# Side-chain swaps in a minibinder against a rhodanese-related sulfurtransferase

The target was a rhodanese-related sulfurtransferase from Propionibacteriaceae.

Target sequence: MVPMGLRDRLINKMTPEGGISVDEALALMAKGSVMCDVRGLNEYEAGHVPGSRLVDVKALAENVMDAVYEGDPFAEPDKPILLICDTGLRSGHAVKLVEAQGMKAEFVHGGLIAWKEAGQFLLPGPPRTKR

Starting binder: SKEEIIKAEEAVEEFIRDLEEMMRILREEKRRGLEKSEKEAAYNRAMLRDLKELSEYYEEILKDLRAARRRA

Predicted starting complex, target first:
Amino acid sequence: MVPMGLRDRLINKMTPEGGISVDEALALMAKGSVMCDVRGLNEYEAGHVPGSRLVDVKALAENVMDAVYEGDPFAEPDKPILLICDTGLRSGHAVKLVEAQGMKAEFVHGGLIAWKEAGQFLLPGPPRTKR
Amino acid sequence: SKEEIIKAEEAVEEFIRDLEEMMRILREEKRRGLEKSEKEAAYNRAMLRDLKELSEYYEEILKDLRAARRRA
Repeated sequence: MVPMGLRDRLINKMTPEGGISVDEALALMAKGSVMCDVRGLNEYEAGHVPGSRLVDVKALAENVMDAVYEGDPFAEPDKPILLICDTGLRSGHAVKLVEAQGMKAEFVHGGLIAWKEAGQFLLPGPPRTKR
Repeated sequence: SKEEIIKAEEAVEEFIRDLEEMMRILREEKRRGLEKSEKEAAYNRAMLRDLKELSEYYEEILKDLRAARRRA
């Protein structure tokens, strides 16, 4: 047996458990779940999941309802909040921040890399202003 | 409590060390040409971005925890 190296031990320690597939994420979005992109503004503008919101992780940690729904009286907080980043690492951690506040969350396993590999495209452009 | 803050500091410090070590490993793999495909190279670049941003986030958390400990 080949001994497990430092890279493999760190990957195992840091790898977010769980996550949902791209198909599961699409199904949940169709049922009203909000997709939240936890990357930076420049990355979002270069390409993001259609319909996703750019959400700052610090804001999410402070108050999920404010960060995701911005006081929308028609928000459906009983539906899972969906989180995405490039690989799933940051978004998997962000799920813990949402769950710590008593709300449901899922992250996309493999992030935007998996999204693109599943044949889904990205849209360029700035975050939408809620009206 | 002060004890809870100290435990949180230690956990955050350990996590930051792990993130930084993974970044070092991935950067070394790139420098040595050990990435086996364009797909693997693209994944590693994306992972490096995620690692860097997560590390920066937790560095700010650590700063806040240290300030809170001093006030406790």

All structures and binding outcomes here were predicted by a model, and none was measured.

## Glutamate in place of Asp18

Glutamate in place of the binder's Asp18, in helix 1, left binding about as likely, by the model. The longer acid kept the salt bridge to target Lys13 but lost contact with target Leu10 and Met14. The starting design remained the baseline.

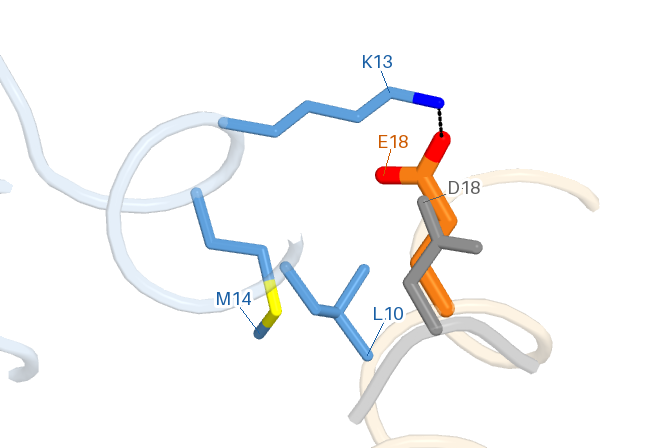
Binder Asp18 (gray) and its glutamate replacement (orange) beside target Leu10, Lys13 and Met14 (blue). In every panel, a dashed line is a polar contact in that particular model; the text follows the consensus of the predictions, so the two can differ.

## Tryptophan in place of Glu29 and Glu53

With tryptophan in place of both Glu29 and Glu53, one on each helix, the mutant was no more or less likely to bind. Salt bridges to target Arg7 and Arg90 gave way to packing against those arginines and target Val57, perhaps an even trade. Neither swap was kept.

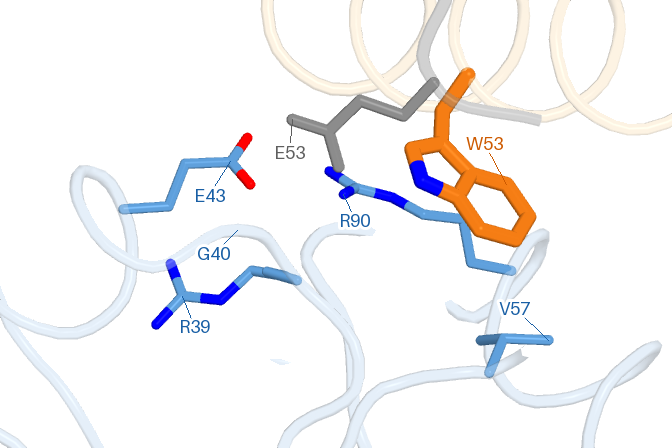
Tryptophan in place of Glu53, with target Glu43, Val57 and Arg90.

## Phenylalanine in place of Glu21, methionine in place of Glu60

Phenylalanine in place of Glu21 and methionine in place of Glu60 made little difference to the predicted chance of binding. Binder position 21 shifted from target Leu10 to Leu6, which binder Ile25 stopped touching. The methionine reached target Lys58, where the glutamate had lacked a steady partner. The baseline stood.

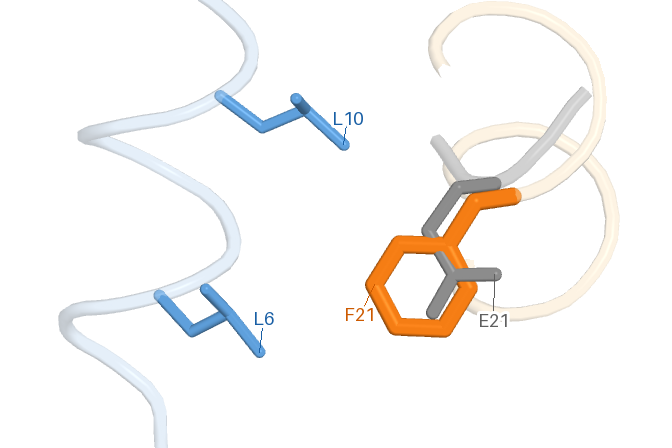
Phenylalanine in place of Glu21, with target Leu6 and Leu10.

## Proline in place of Asp50

Proline in place of Asp50, in helix 2, made binding less likely, by the model. The aspartate had hydrogen-bonded to target Thr87, including its backbone, and rested against target Leu89 and Arg90. The mutant could not be placed reliably and was dropped. Proline cannot supply those bonds and may also have distorted the helix.

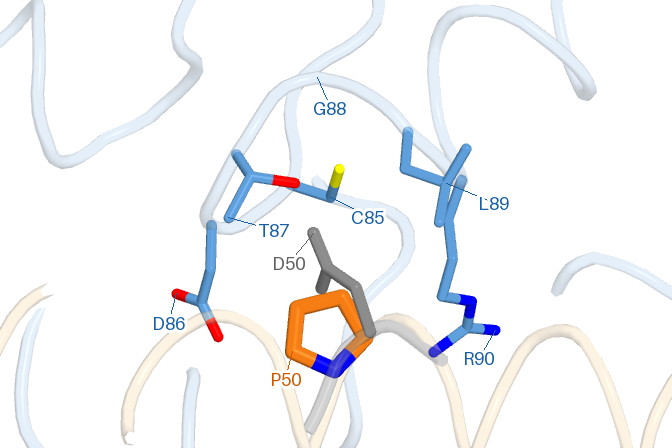
Proline in place of Asp50, overlaid on the baseline pose near target Thr87, Leu89 and Arg90.

## Valine in place of Met22

Valine in place of Met22, in helix 1, gave a mutant the model found more likely to bind. Valine kept the contacts with target Leu10 and Ile11 and gave up Met14, while binder Leu26 gained target Arg7. A compact hydrophobic side chain may have let the helices settle together better. This mutant became the baseline.

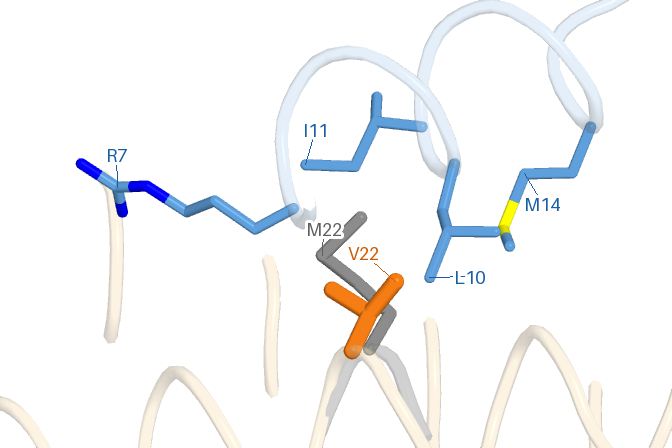
Valine in place of Met22, with target Arg7, Leu10, Ile11 and Met14.

## Arginine in place of Ala46

With arginine in place of Ala46, in helix 2, binding was predicted to be less likely. Arginine kept alanine's contacts with target Asp86 and Ile113 and added a salt bridge to Asp86, but it also approached target Lys116. Charge repulsion or crowding probably outweighed the new bridge, and alanine stayed.

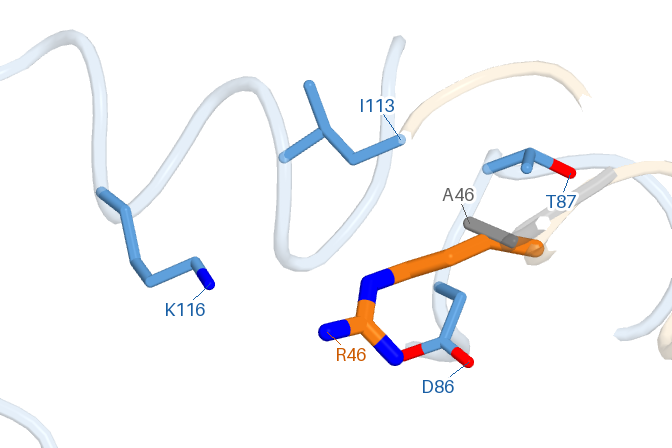
Arginine in place of Ala46, with target Asp86, Ile113 and Lys116.

## Methionine in place of Asp50

Methionine in place of Asp50 left the design far less likely to bind, by the model. Although the baseline's aspartate lay near the like-charged target Asp86, it hydrogen-bonded to target Thr87 and formed a salt bridge with Arg90. Methionine can do neither, which may explain why no dependable complex emerged. The swap was discarded.

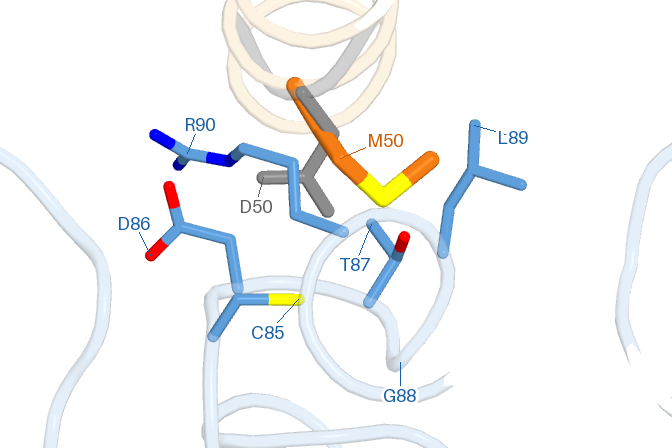
Methionine in place of Asp50, overlaid on the baseline pose near target Asp86, Thr87 and Arg90.

## Glutamine in place of Glu14

The mutant with glutamine in place of Glu14 was predicted to be about as likely to bind as the baseline. This helix 1 position lost its salt bridge to target Lys13 and found no lasting substitute, suggesting the bridge mattered little. The baseline was unchanged.

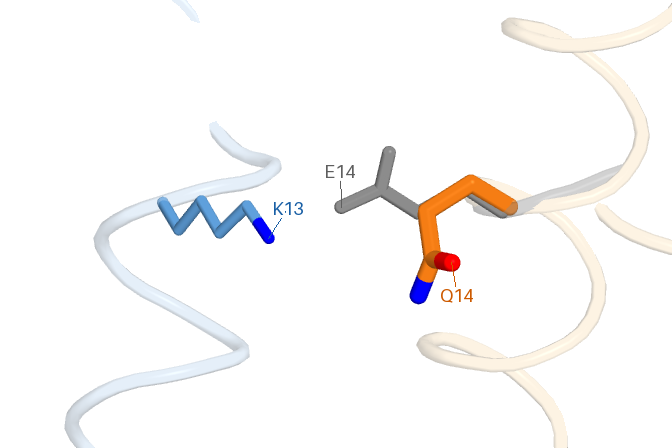
Glutamine in place of Glu14, with target Lys13.

## Leucine in place of Met47

Leucine in place of Met47, in helix 2, scarcely moved the modelled likelihood of binding. Both side chains lay against target Ile11 and Thr87, so either hydrophobic shape seemed adequate. Methionine was retained.

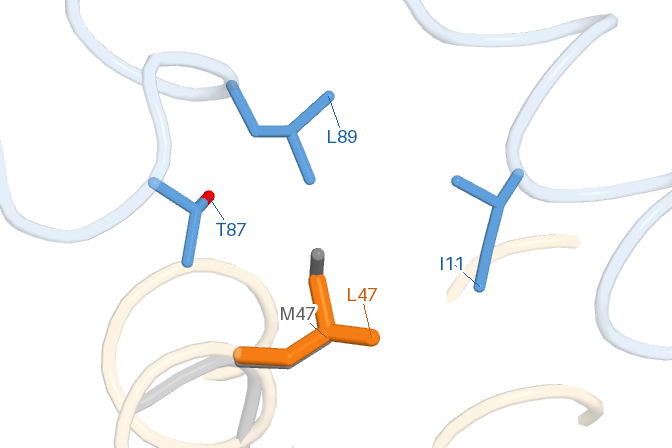
Leucine in place of Met47, with target Ile11, Thr87 and Leu89.

## Lysine in place of Arg49 and Leu54

Lysine in place of both Arg49 and Leu54, in helix 2, made binding far less likely, by the model. The arginine had formed salt bridges with target Glu43 and Asp86, while the leucine had nestled against target Leu89, Arg90 and His93. The mutant had no trustworthy docked structure and was set aside. Burying a charge at position 54 was a plausible cause, but neither swap was tested alone.

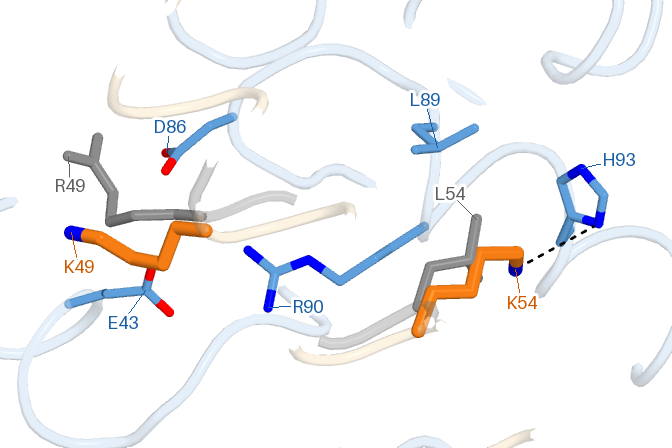
Lysine in place of Arg49 and Leu54, with target Glu43, Asp86, Leu89, Arg90 and His93.

## Asparagine in place of Phe15, histidine in place of Ala46

Combining asparagine in place of Phe15 with histidine in place of Ala46 lowered the predicted likelihood of binding. Asparagine lost the ring's contacts with target Met14 and His93. Histidine still touched target Asp86 and Ile113 and added a hydrogen bond to Asp86. Like arginine, it may have been too bulky, though the lost packing could equally have been responsible. Neither swap went forward.

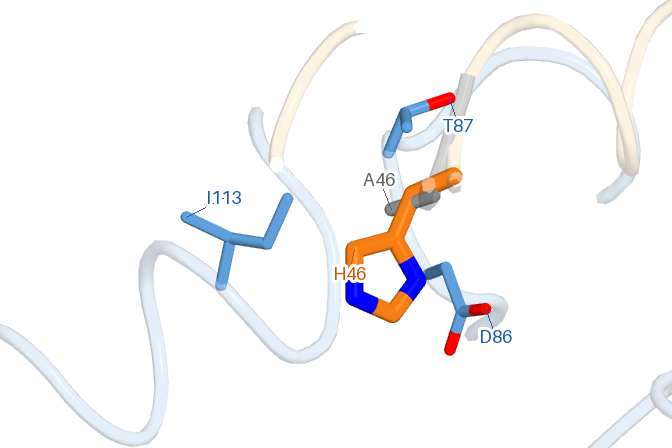
Histidine in place of Ala46, with target Asp86, Thr87 and Ile113.

## Asparagine in place of Asp50

With asparagine in place of Asp50, the model judged binding far less likely. It found no convincing arrangement for the complex, although asparagine is nearly aspartate's size. Together with proline and methionine, this suggested that the site by target Thr87 and Arg90 needed the carboxylate itself. Aspartate stayed.

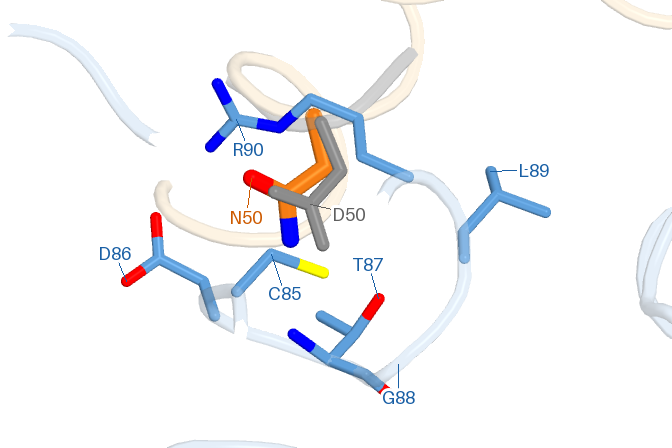
Asparagine in place of Asp50, overlaid on the baseline pose near target Asp86, Thr87 and Arg90.

## Leucine in place of Phe15, phenylalanine in place of Tyr57

A mutant carrying leucine in place of Phe15 and phenylalanine in place of Tyr57 was more likely to bind, by the model. Leucine only grazed target Met14 and His93. The new phenylalanine, in helix 2, kept tyrosine's contacts with target Val57 and Lys58 and added Ala61 and Leu97. Losing the hydroxyl may have suited this largely nonpolar patch, but the swaps were not tested separately. Both entered the baseline.

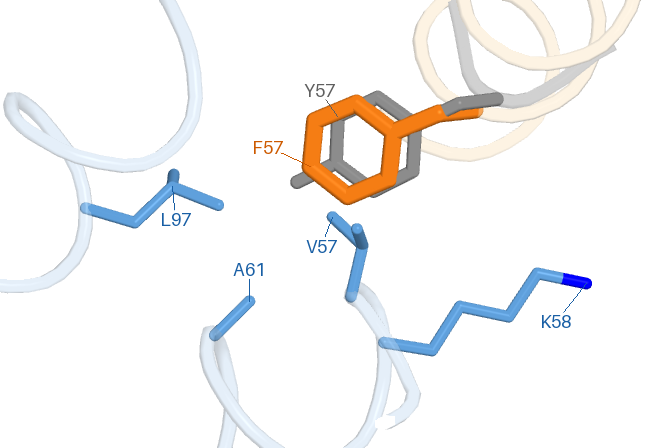
Phenylalanine in place of binder Tyr57, with target Val57, Lys58, Ala61 and Leu97.

## Glycine in place of Glu53

Glycine in place of Glu53, in helix 2, made the design far more likely to bind, by the model. The glutamate had formed a salt bridge with target Arg90 but sat near the like-charged target Glu43, whereas glycine merely brushed Arg90. Relief of repulsion may have helped. However, tryptophan had also removed the charge, in an earlier double mutant, without a gain, so small size probably mattered too. Glycine was carried forward.

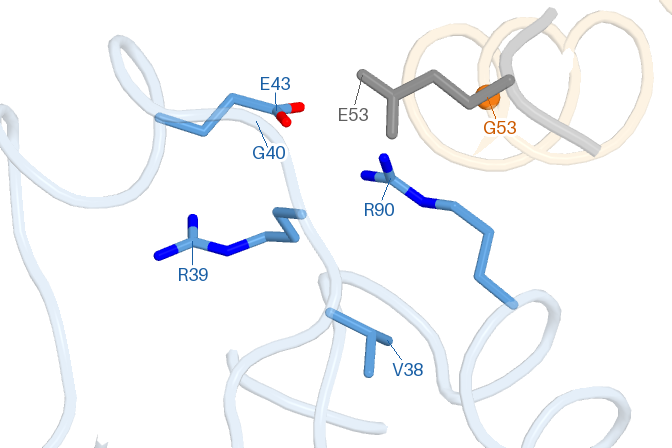
Glycine in place of Glu53, with target Arg39, Gly40, Glu43 and Arg90.

## Alanine in place of Leu51

Alanine in place of Leu51, in helix 2, left the predicted odds of binding much the same. Contact with target Leu89 faded, while binder Leu15, Asp18 and Val22 gained packing against target Met14, possibly compensating. The baseline kept leucine.

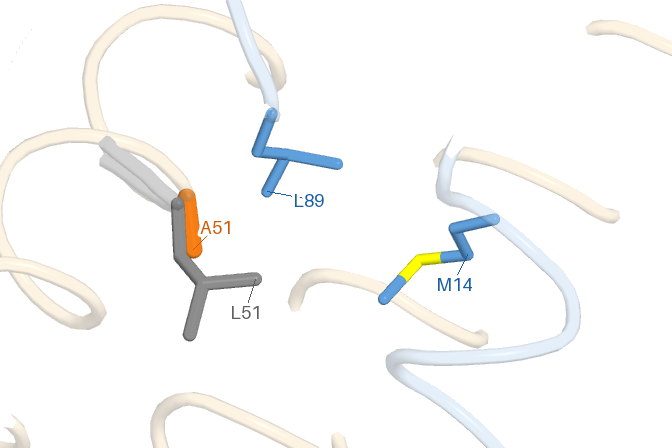
Alanine in place of Leu51, with target Met14 and Leu89.

## Glutamine in place of Glu21

With glutamine in place of Glu21, binding was about equally likely in the model. Both side chains leaned on target Leu10, so the charge appeared unimportant. The swap was not adopted.

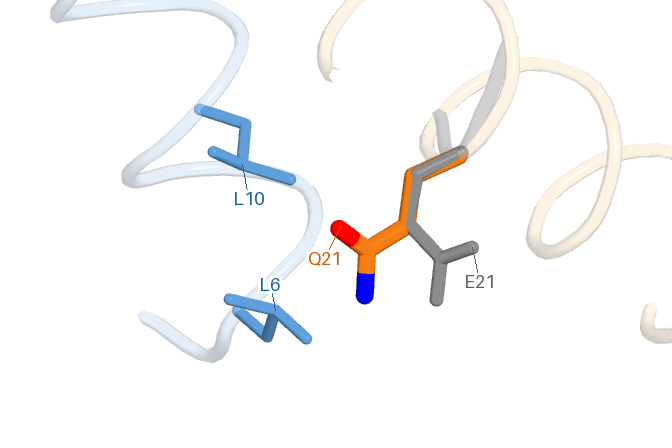
Glutamine in place of Glu21, with target Leu6 and Leu10.

## The resulting design

The best design carried leucine in place of Phe15, valine in place of Met22, glycine in place of Glu53 and phenylalanine in place of Tyr57. By the model, it was far more likely to bind than the starting design, and its interface was predicted with confidence.

Final binder: SKEEIIKAEEAVEELIRDLEEVMRILREEKRRGLEKSEKEAAYNRAMLRDLKGLSEFYEEILKDLRAARRRA

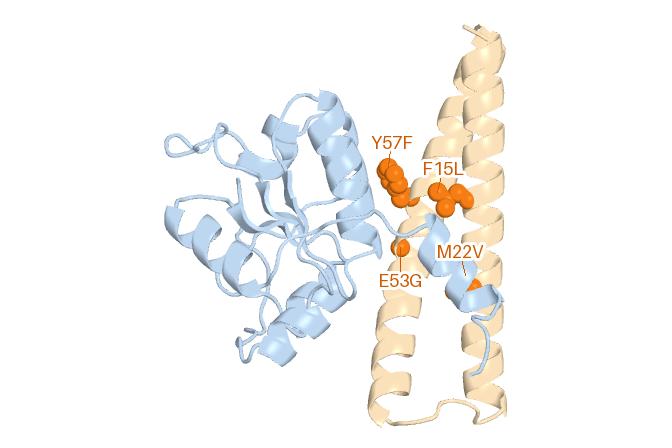
The whole final complex, with the target pale blue, the binder pale orange and the side chains that differ from the start as orange spheres.

## What this target wants from a binder

The predictions most clearly favored aspartate at binder position 50, hydrogen-bonded to the target's Asp86–Thr87 loop. Nearby, they favored small residues: alanine at 46 and glycine at 53. Binder Arg49 supplied salt bridges and Leu54 hydrophobic packing, although their separate importance remained unresolved.

Farther out, the predictions favored a compact valine at 22 against target Leu10 and Ile11, and phenylalanine at 57 against target Val57, Ala61 and Leu97, tested only alongside leucine at 15. Binder positions 14, 18, 21, 29, 47, 51 and 60 tolerated the swaps tried without benefit.

The changes to avoid, by the model, were replacing Asp50, even with asparagine, putting a bulky residue at 46, and introducing lysines at 49 and 54 together.